User: The target is an RNA polymerase sigma-70 region 4 domain-containing protein from Geodermatophilaceae, and the binder is a 71-residue minibinder.
Target sequence: MEPHDRPDHQVRTGGEPAGDDPPLRALAELVAVAEQMAEVTALIREHAAQIRACRREDLPYRDIVLRENRPLIVEVLTDATARFEAAGTRFRQAKAAALREEGMTLEEIGALFGLTRQRISRLLQDARDAAQET
Starting binder, the first template: MSLTTQEYRDLLEDALKRLRSLLDDPDATDEEAIEAFLEVYKSVRPWLAAEMGDDPDEAYDRAREILEEIQ

Here is the predicted structure of the unmutated complex.
């Protein structure tokens, strides 16, 4: 009946680790954090709706704030921003390191990234420093 | 003509700088910080599309639609 299947595409399935390809692993983390930023926005808007409902019942702001659970909105935004910045930095470092390992010069990598050779050198040094901590 | 990948990254970095400034400002309102965060999110999606070789303008429009659906 059937012939067959030739797996000529690289498999991946959601949830499998991209663990032996560091740039893909860092990219997956970055995408996940970017999706979480949209979810953080939804949570904040739901919280704002709750505040507006309390104000329609004339609850003073002091009482709304004292009843609010931690963490505060600014703390949520700070944490989400920090997670995104860290993931973005790891992605750029991993991409630069992979290109360097494939034999590209710092100048050639800089041309691809639209960055100076000096900026690429810094990215690679930071990638080495991060790898030493593990 | 669309921007280069680095130009999209530069726009994202500008949005991040503004957000960090507002988060550190004791006089900034929550609404100002939230709006700056939304601008970062809308800048992230076209930058990621550019890095992946996809269409950044479509990614921007999709991000804007997601934010409107949340309201």
């Amino acid at each position: 009946m059937e012939p067959h299947d030739r797996p000529d595409h690289q498999v991946r399935t959601g949830g499998e680790p991209a663990g032996d390809d560091p740039p893909l692993r860092a990219l997956a983390e970055l995408v996940a954090v970017a999706e979480q930023m949209a979810e953080v926005t939804a949570l904040i808007r739901e919280h704002a709706a709750q505040i507006r409902a309390c104000r329609r019942e004339d609850l003073p702001y002091r009482d709304i704030v004292l009843r609010e659970n931690r963490p505060l909105i600014v703390e949520v935004l700070t944490d989400a921003t920090a997670r995104f910045e860290a993931a973005g930095t790891r992605f750029r470092q991993a991409k630069a390191a992979a290109l360097r390992e494939e034999g590209m010069t710092l100048e050639e990598i800089g041309a691809l990234f639209g960055l100076t050779r000096q900026r690429i050198s810094r990215l690679l040094q930071d990638a080495r420093d991060a790898a030493q901590e593990t | 003509m669309s921007l280069t990948t680095q130009e999209y990254r530069d726009l994202l970095e500008d949005a991040l700088k503004r957000l960090r400034s507002l988060l550190d400002d004791p006089d900034a309102t929550d609404e100002e910080a939230i709006e700056a965060f939304l601008e970062v999110y809308k800048s992230v999606r076209p930058w990621l599309a550019a890095e992946m070789g996809d269409d950044p303008d479509e990614a921007y429009d999709r991000a804007r639609e997601i934010l409107e659906e949340i309201q």
Every structure and every effect on binding discussed here is computed, a model's reasonable guess and not a measurement. Start with L48→F in helix 2. Is it expected to hurt or help the binder's binding to the target?

Expert: In the template, L48 lies against the target's L30, one greasy side chain on another. The edit is predicted to hurt, by a plain margin, so the template keeps L48. F48 has no reliably modelled position. Phenylalanine is just as hydrophobic but bulkier, so the likely problem is size: the space near L30 may not take the ring.

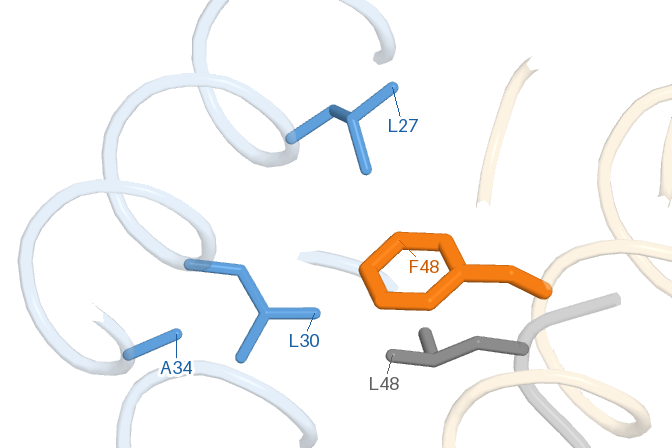
L48→F in close-up, with the old side chain gray, the new one orange and the target's L27, L30 and A34 blue. Here and below, any dashes link polar atoms that lie close in one sampled model; a bond that most other predictions lack is treated as absent in the text.

User: Next, a double mutant: R9→A in helix 1 with Q71→L in the loop at the C-terminal end. Any predicted binding penalty?

Expert: R9 sits near the target's R92, positive facing positive, while Q71 rests on the target's R45. Yes, a penalty, and a large one in the predictions; the template is unchanged. Neither A9 nor L71 is placed with confidence. Removing a like-charge clash might have been expected to help, so the contacts don't explain this result, and the pair can't be split into separate effects.

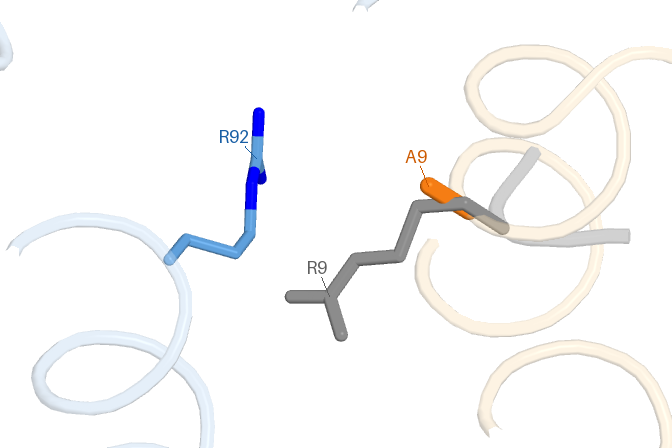
R9→A in close-up, with the target's R92.

User: Now D24→A, late in helix 1, together with F37→W in helix 2. Is binding to the target predicted to be enhanced in this mutant?

Expert: D24 has no steady contact with the target. F37 is well buried, touching the target's M37, V40, L77 and A80. Yes, enhanced, according to the model, and both edits enter the template. A24 still touches nothing steadily. W37 keeps all four of F37's contacts, adds I44 and forms a hydrogen bond with T41. The pose also shifts, and L38 loses its contact with T41. A larger aromatic that can also hydrogen bond plausibly suits this mostly hydrophobic patch, though D24→A was never tested apart from it.

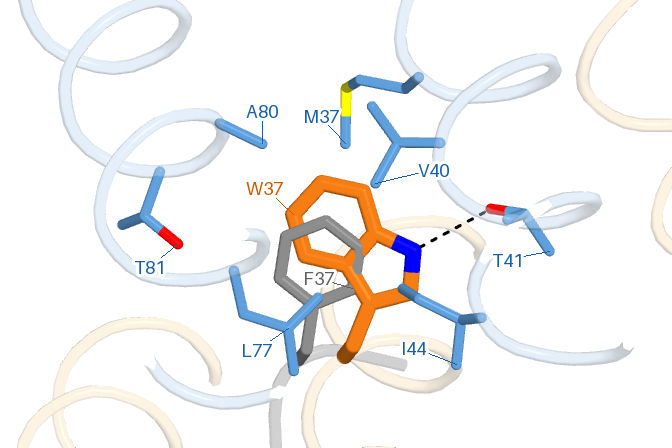
F37→W in close-up, with the target's M37, V40, T41, I44, L77, A80 and T81.

User: On that new template, E51→Q in helix 2: does it help or hurt in the predictions?

Expert: E51 touches the target's F91 and forms salt bridges with R92 and K95. The edit hurts, and the predicted loss is large, so E51 stays. Q51 still touches F91 and hydrogen bonds to K95, but it carries no charge. The likely reason is the lost attraction between a negative side chain and two positive ones.

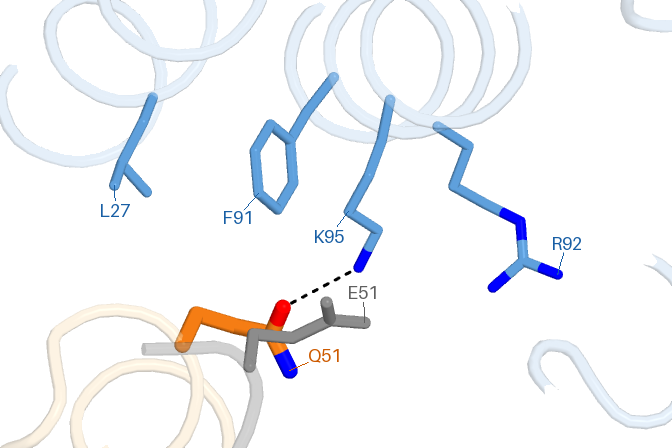
E51→Q in close-up, with the target's L27, F91, R92 and K95.

User: Suppose E51→Q is combined with A63→L in helix 3. Can the pair be regarded as beneficial for engagement of the target?

Expert: E51 has the contacts just described, and A63 touches the target's V31. No, the pair is predicted to be strongly detrimental, and the template stands. Q51 again swaps its salt bridges for a hydrogen bond to K95, and L63 makes only marginal contact with V31. Since E51→Q alone already brings a large predicted loss, it probably accounts for much of this one. What A63→L adds is unknown, but it doesn't rescue the mutant.

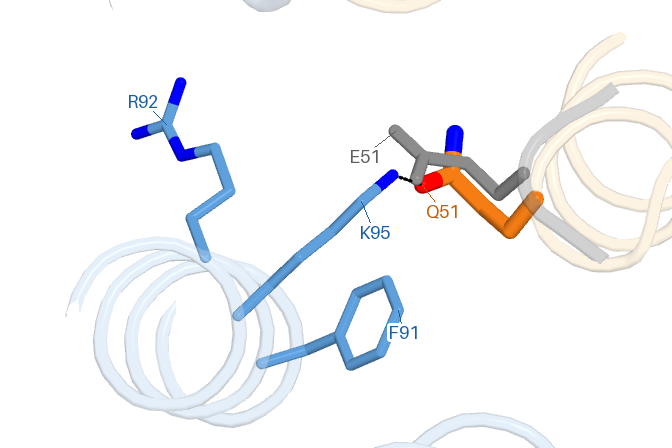
E51→Q, from the mutant that also carries A63→L, with the target's F91, R92 and K95.

User: Y41→F in helix 2 removes a single hydroxyl. Is it expected to hurt or help binding?

Expert: Y41 touches the target's M37 and A38. The edit is predicted to help, and F41 joins the template. The new ring keeps both contacts and gains T41, while D30, elsewhere on the binder, loses its contact with I73. A plausible reason is polarity: the hydroxyl had no recorded hydrogen bond to the target, and a plain ring may be more at ease beside M37 and A38.

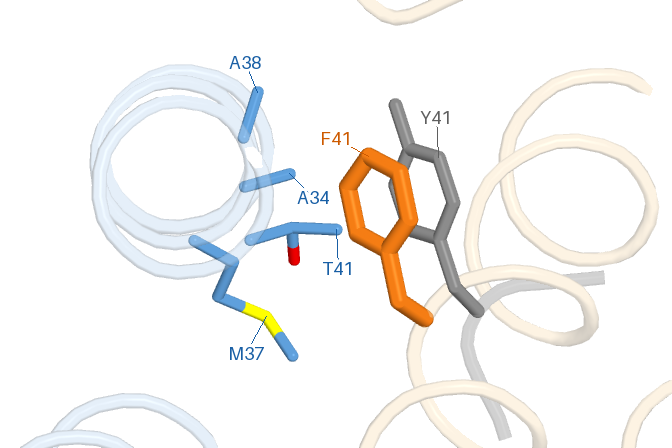
Y41→F in close-up, with the target's A34, M37, A38 and T41.

User: One turn further along helix 2, is there any predicted binding penalty from V44→A?

Expert: V44 touches the target's M37 and F84. Yes, a large penalty is predicted, so V44 remains. The model doesn't settle on a position for A44. Alanine is hydrophobic too, but smaller, and probably leaves too little surface to cover M37 and F84.

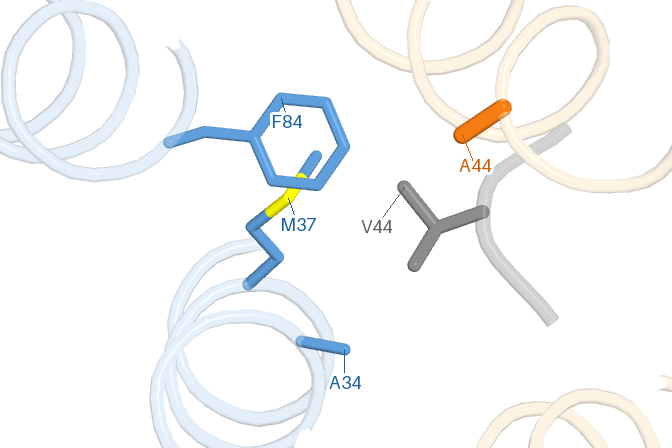
V44→A in close-up, with the target's A34, M37 and F84.

User: Take two acidic residues in helix 2 and neutralize both, D30→Q and E51→N. Is predicted binding enhanced by this mutant?

Expert: D30 forms a salt bridge with the target's R70; E51 touches F91 and forms one with K95. No, binding is predicted to be much diminished, and the template keeps both acids. Neither new side chain has a dependable position. Lost negative charge opposite basic residues is the likely theme. The single edit E51→Q already showed that position 51 is sensitive, but D30's share remains unknown.

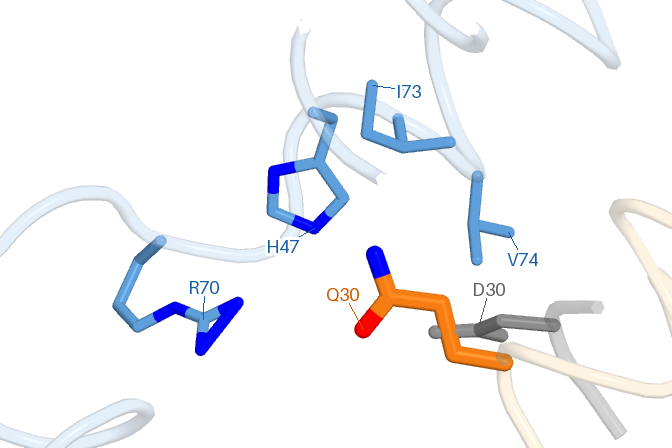
D30→Q in close-up, with the target's H47, R70, I73 and V74.

User: Now W37→Y with V44→L, both in helix 2. Does the pair help or hurt in the predictions?

Expert: W37 touches the target's M37, V40, L77 and A80 and hydrogen bonds to T41; V44 touches M37 and F84. The pair hurts, with a large predicted loss, so W37 and V44 stay. Neither replacement is confidently positioned. Both are hydrophobic enough in principle, so size may be what matters: tyrosine is smaller than tryptophan, and leucine larger than valine. The mutant can't say which edit does the harm.

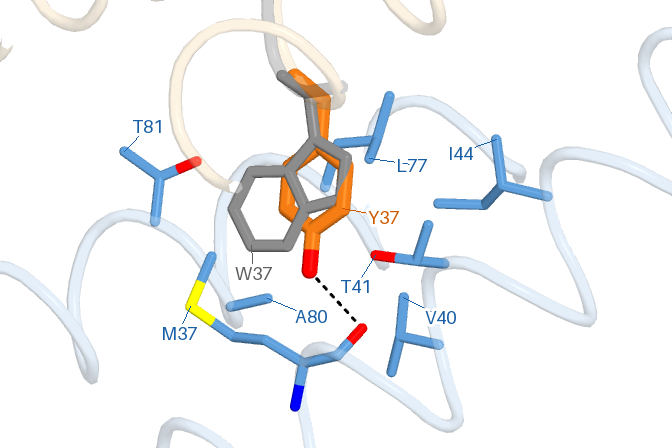
W37→Y in close-up, with the target's M37, V40, T41, I44, L77, A80 and T81.

User: Y60→L is in helix 3. Can it be regarded as beneficial for engagement of the target?

Expert: Y60 has no steady contact with the target. Even so, the edit is predicted to be strongly detrimental, and Y60 stays. L60 touches nothing steadily either. The changes are elsewhere: Q6 gains G114, but D30 loses its salt bridge with R70 and W47 loses F84. Those losses are consistent with weaker predicted binding, but the contacts don't show how position 60 causes them.

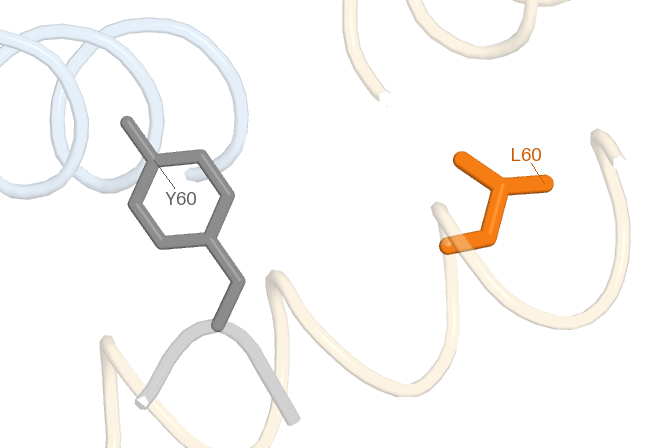
Y60→L in close-up, with the old binder laid onto the new pose and no target residue close enough to be drawn.

User: Its neighbour next, A59→D. Is it expected to hurt or help binding?

Expert: A59 makes no steady contact with the target. The prediction is neither: binding comes out about the same, so the template keeps A59. D59 now touches the target's L24, Q6 picks up F113 and G114, and L23 picks up V74. More contacts don't bring better predicted binding here, perhaps because a charged side chain gains little from a leucine.

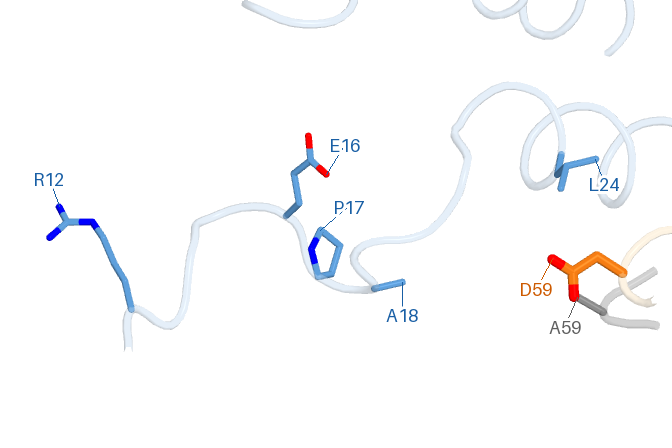
A59→D in close-up, with the target's R12, E16, P17, A18 and L24.

User: Back to the hydrophobic residues: L12→M in helix 1 with L48→A in helix 2. Any predicted binding penalty?

Expert: L12 touches the target's F84, and L48 touches L30. Yes, a large one is predicted, and both leucines stay. M12 still reaches F84, but A48 only skims L27 and V31. The pose shifts as well: W37 loses V40, F41 loses T41 and V44 loses M37. The short side chain at 48 is a reasonable suspect, since alanine covers little surface, but the two edits weren't separated.

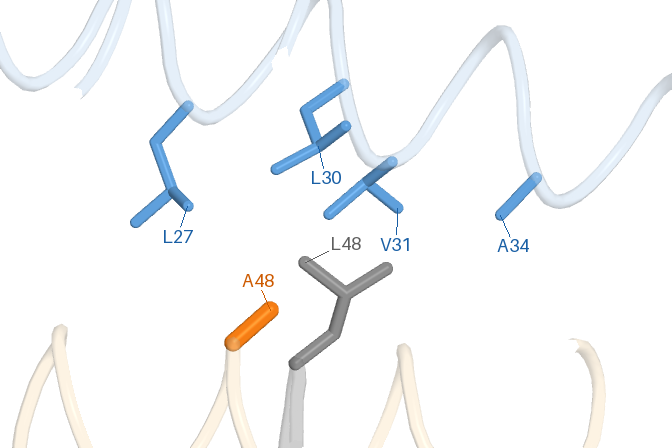
L48→A in close-up, with the target's L27, L30, V31 and A34.

User: Two helix 3 edits together, D61→S and I66→E. Is binding predicted to be enhanced in this mutant?

Expert: Neither D61 nor I66 has a steady contact with the target. Yes, enhanced, by the model's estimate, and both edits enter the template. S61 still touches nothing steadily, and E66 is only marginally near A38. The pose shifts: L23 gains V74 and D30 gains I73, while D30 gives up its salt bridge with R70, F41 loses T41 and A63 loses V31. With gains and losses so mixed, the contacts don't explain the improvement, and neither edit can claim it alone.

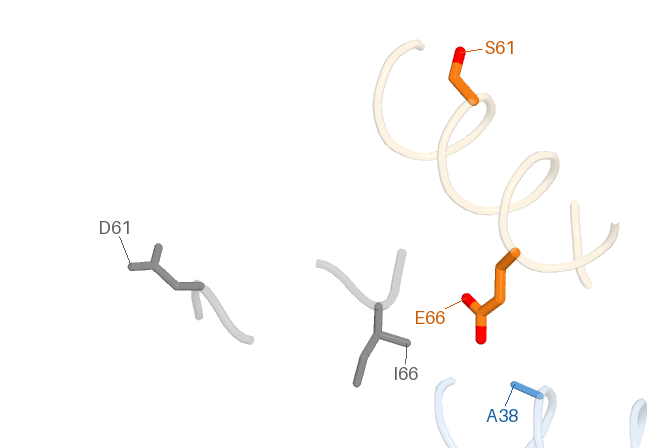
I66→E and D61→S in close-up, with the old binder laid onto the new pose and the target's A38.

User: On this template, try W37→F with E39→P in helix 2. Does the pair help or hurt in the predictions?

Expert: W37 touches the target's M37, V40, I44, L77 and A80 and hydrogen bonds to T41; E39 has no steady contact. The pair hurts, and the predicted loss is large, so the template is unchanged. F37 keeps M37 and L77 and touches T41, but loses the hydrogen bond and the contacts with V40, I44 and A80. P39 touches nothing steadily, though proline within a helix usually disturbs it. Either edit could be responsible.

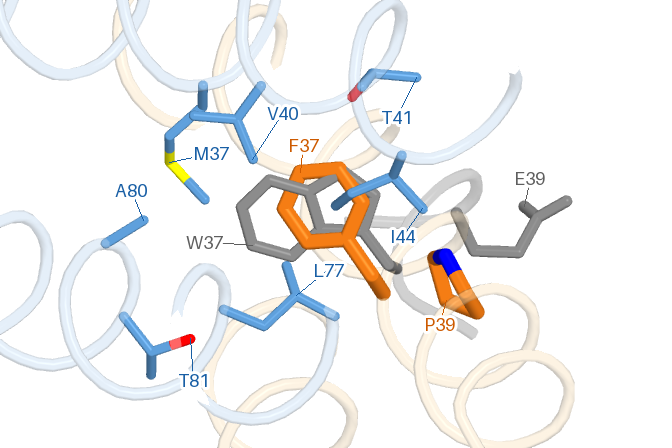
W37→F and E39→P in close-up, with the target's M37, V40, T41, I44, L77, A80 and T81.

User: R9→E reverses the charge facing R92. Can it be regarded as beneficial for engagement of the target?

Expert: R9 sits close to the target's R92, like charge near like. No, the edit is predicted to be inconsequential, and R9 stays. E9 does form a salt bridge with R92, E31 forms one with R52, and L16 gains E85, but W47 loses F84. The new charge pairing may simply be offset by that lost hydrophobic contact.

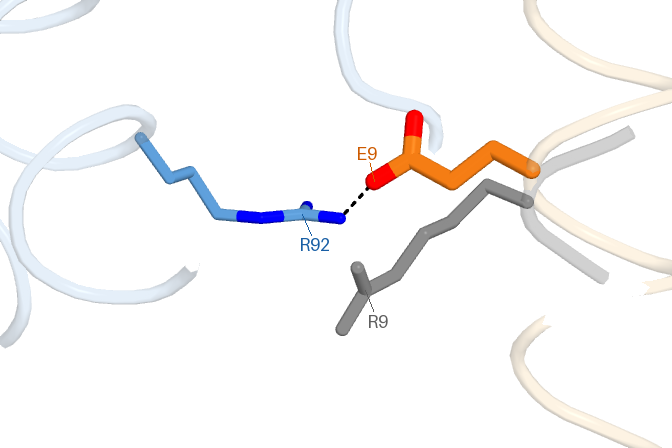
R9→E in close-up, with the target's R92.

User: Another charge reversal, R20→E in helix 1, comes with L38→F in helix 2. Is the pair expected to hurt or help binding?

Expert: R20 forms a salt bridge with the target's E85, and L38 touches the target's R45. The pair is predicted to hurt badly, so both residues stay. E20 touches T81 but now sits near E85 with the same negative charge. F38 keeps R45 and adds T41. Swapping attraction for repulsion at position 20 is the likelier cause, though L38→F isn't cleared.

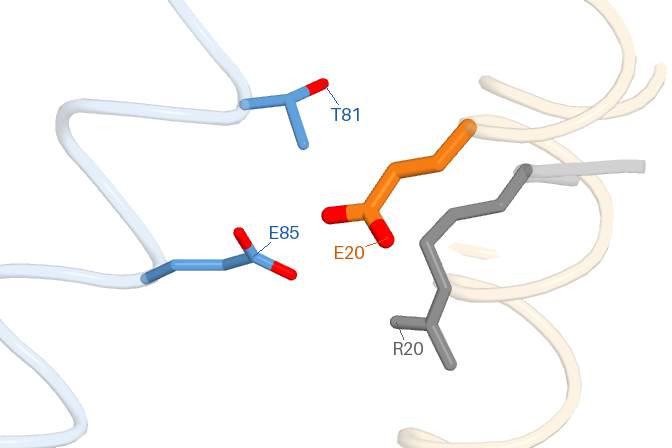
R20→E in close-up, with the target's T81 and E85.

User: The binder has an R45 of its own, in helix 2. Any predicted binding penalty from R45→L?

Expert: The binder's R45 hydrogen bonds to the backbone of the target's A34. Yes, a large penalty is predicted, and R45 stays. L45 has no steady contact. L23 gains T78 and E51 gains a salt bridge with R92, yet L48 loses V31. The likely reason is that leucine's side chain can't hydrogen bond, and the gains elsewhere don't make up for it.

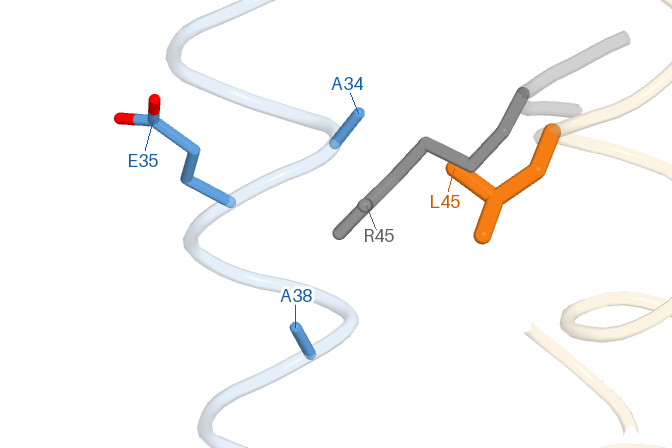
R45→L in close-up, with the target's A34, E35 and A38.

User: Which design is the overall best, then, and what does this target want from a binder?

Expert: The best is the template carrying D24→A, F37→W, Y41→F, D61→S and I66→E, predicted to bind far better than the starting design.
Final binder: MSLTTQEYRDLLEDALKRLRSLLADPDATDEEAIEAWLEVFKSVRPWLAAEMGDDPDEAYSRAREELEEIQ

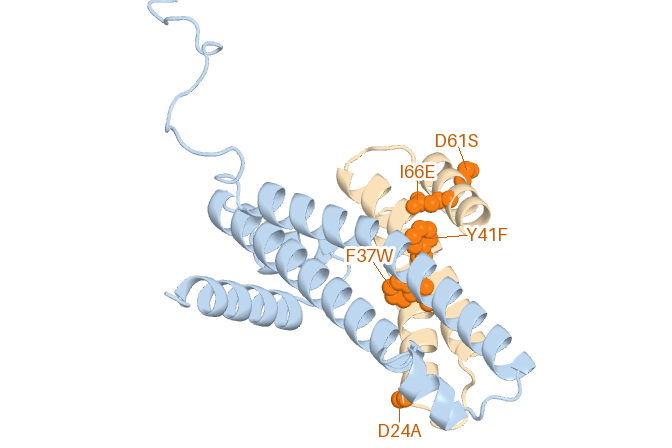
The whole final complex, with the target pale blue, the binder pale orange and the side chains that differ from the start shown as orange spheres.

The predictions favor a hydrophobic stripe along helix 2, ringed by well-matched charges. At 37, they favor a large aromatic: tryptophan covers M37, V40, I44, L77 and A80 and hydrogen bonds to T41, and the mutants with tyrosine or phenylalanine there fare worse, though each carried a second edit. At 41, phenylalanine is favored over tyrosine. Position 44 wants valine, as alanine alone costs a lot and leucine appears only in a losing pair. Position 48 wants leucine: phenylalanine is worse, and alanine fails alongside L12→M.

Around that stripe, E51 should keep its negative charge for the basic K95, and the binder's R45 its hydrogen bond to A34. R20 is best left positive opposite E85, though that evidence comes from a pair. Position 9 is more forgiving, since arginine and glutamate are predicted to do equally well.

What to avoid is trimming or overfilling the hydrophobic contacts, neutralizing E51, or judging a residue by its contacts alone. Y60 touches nothing on the target steadily, yet replacing it with leucine is predicted to be costly, while D61→S and I66→E together help without any clear new contact of their own.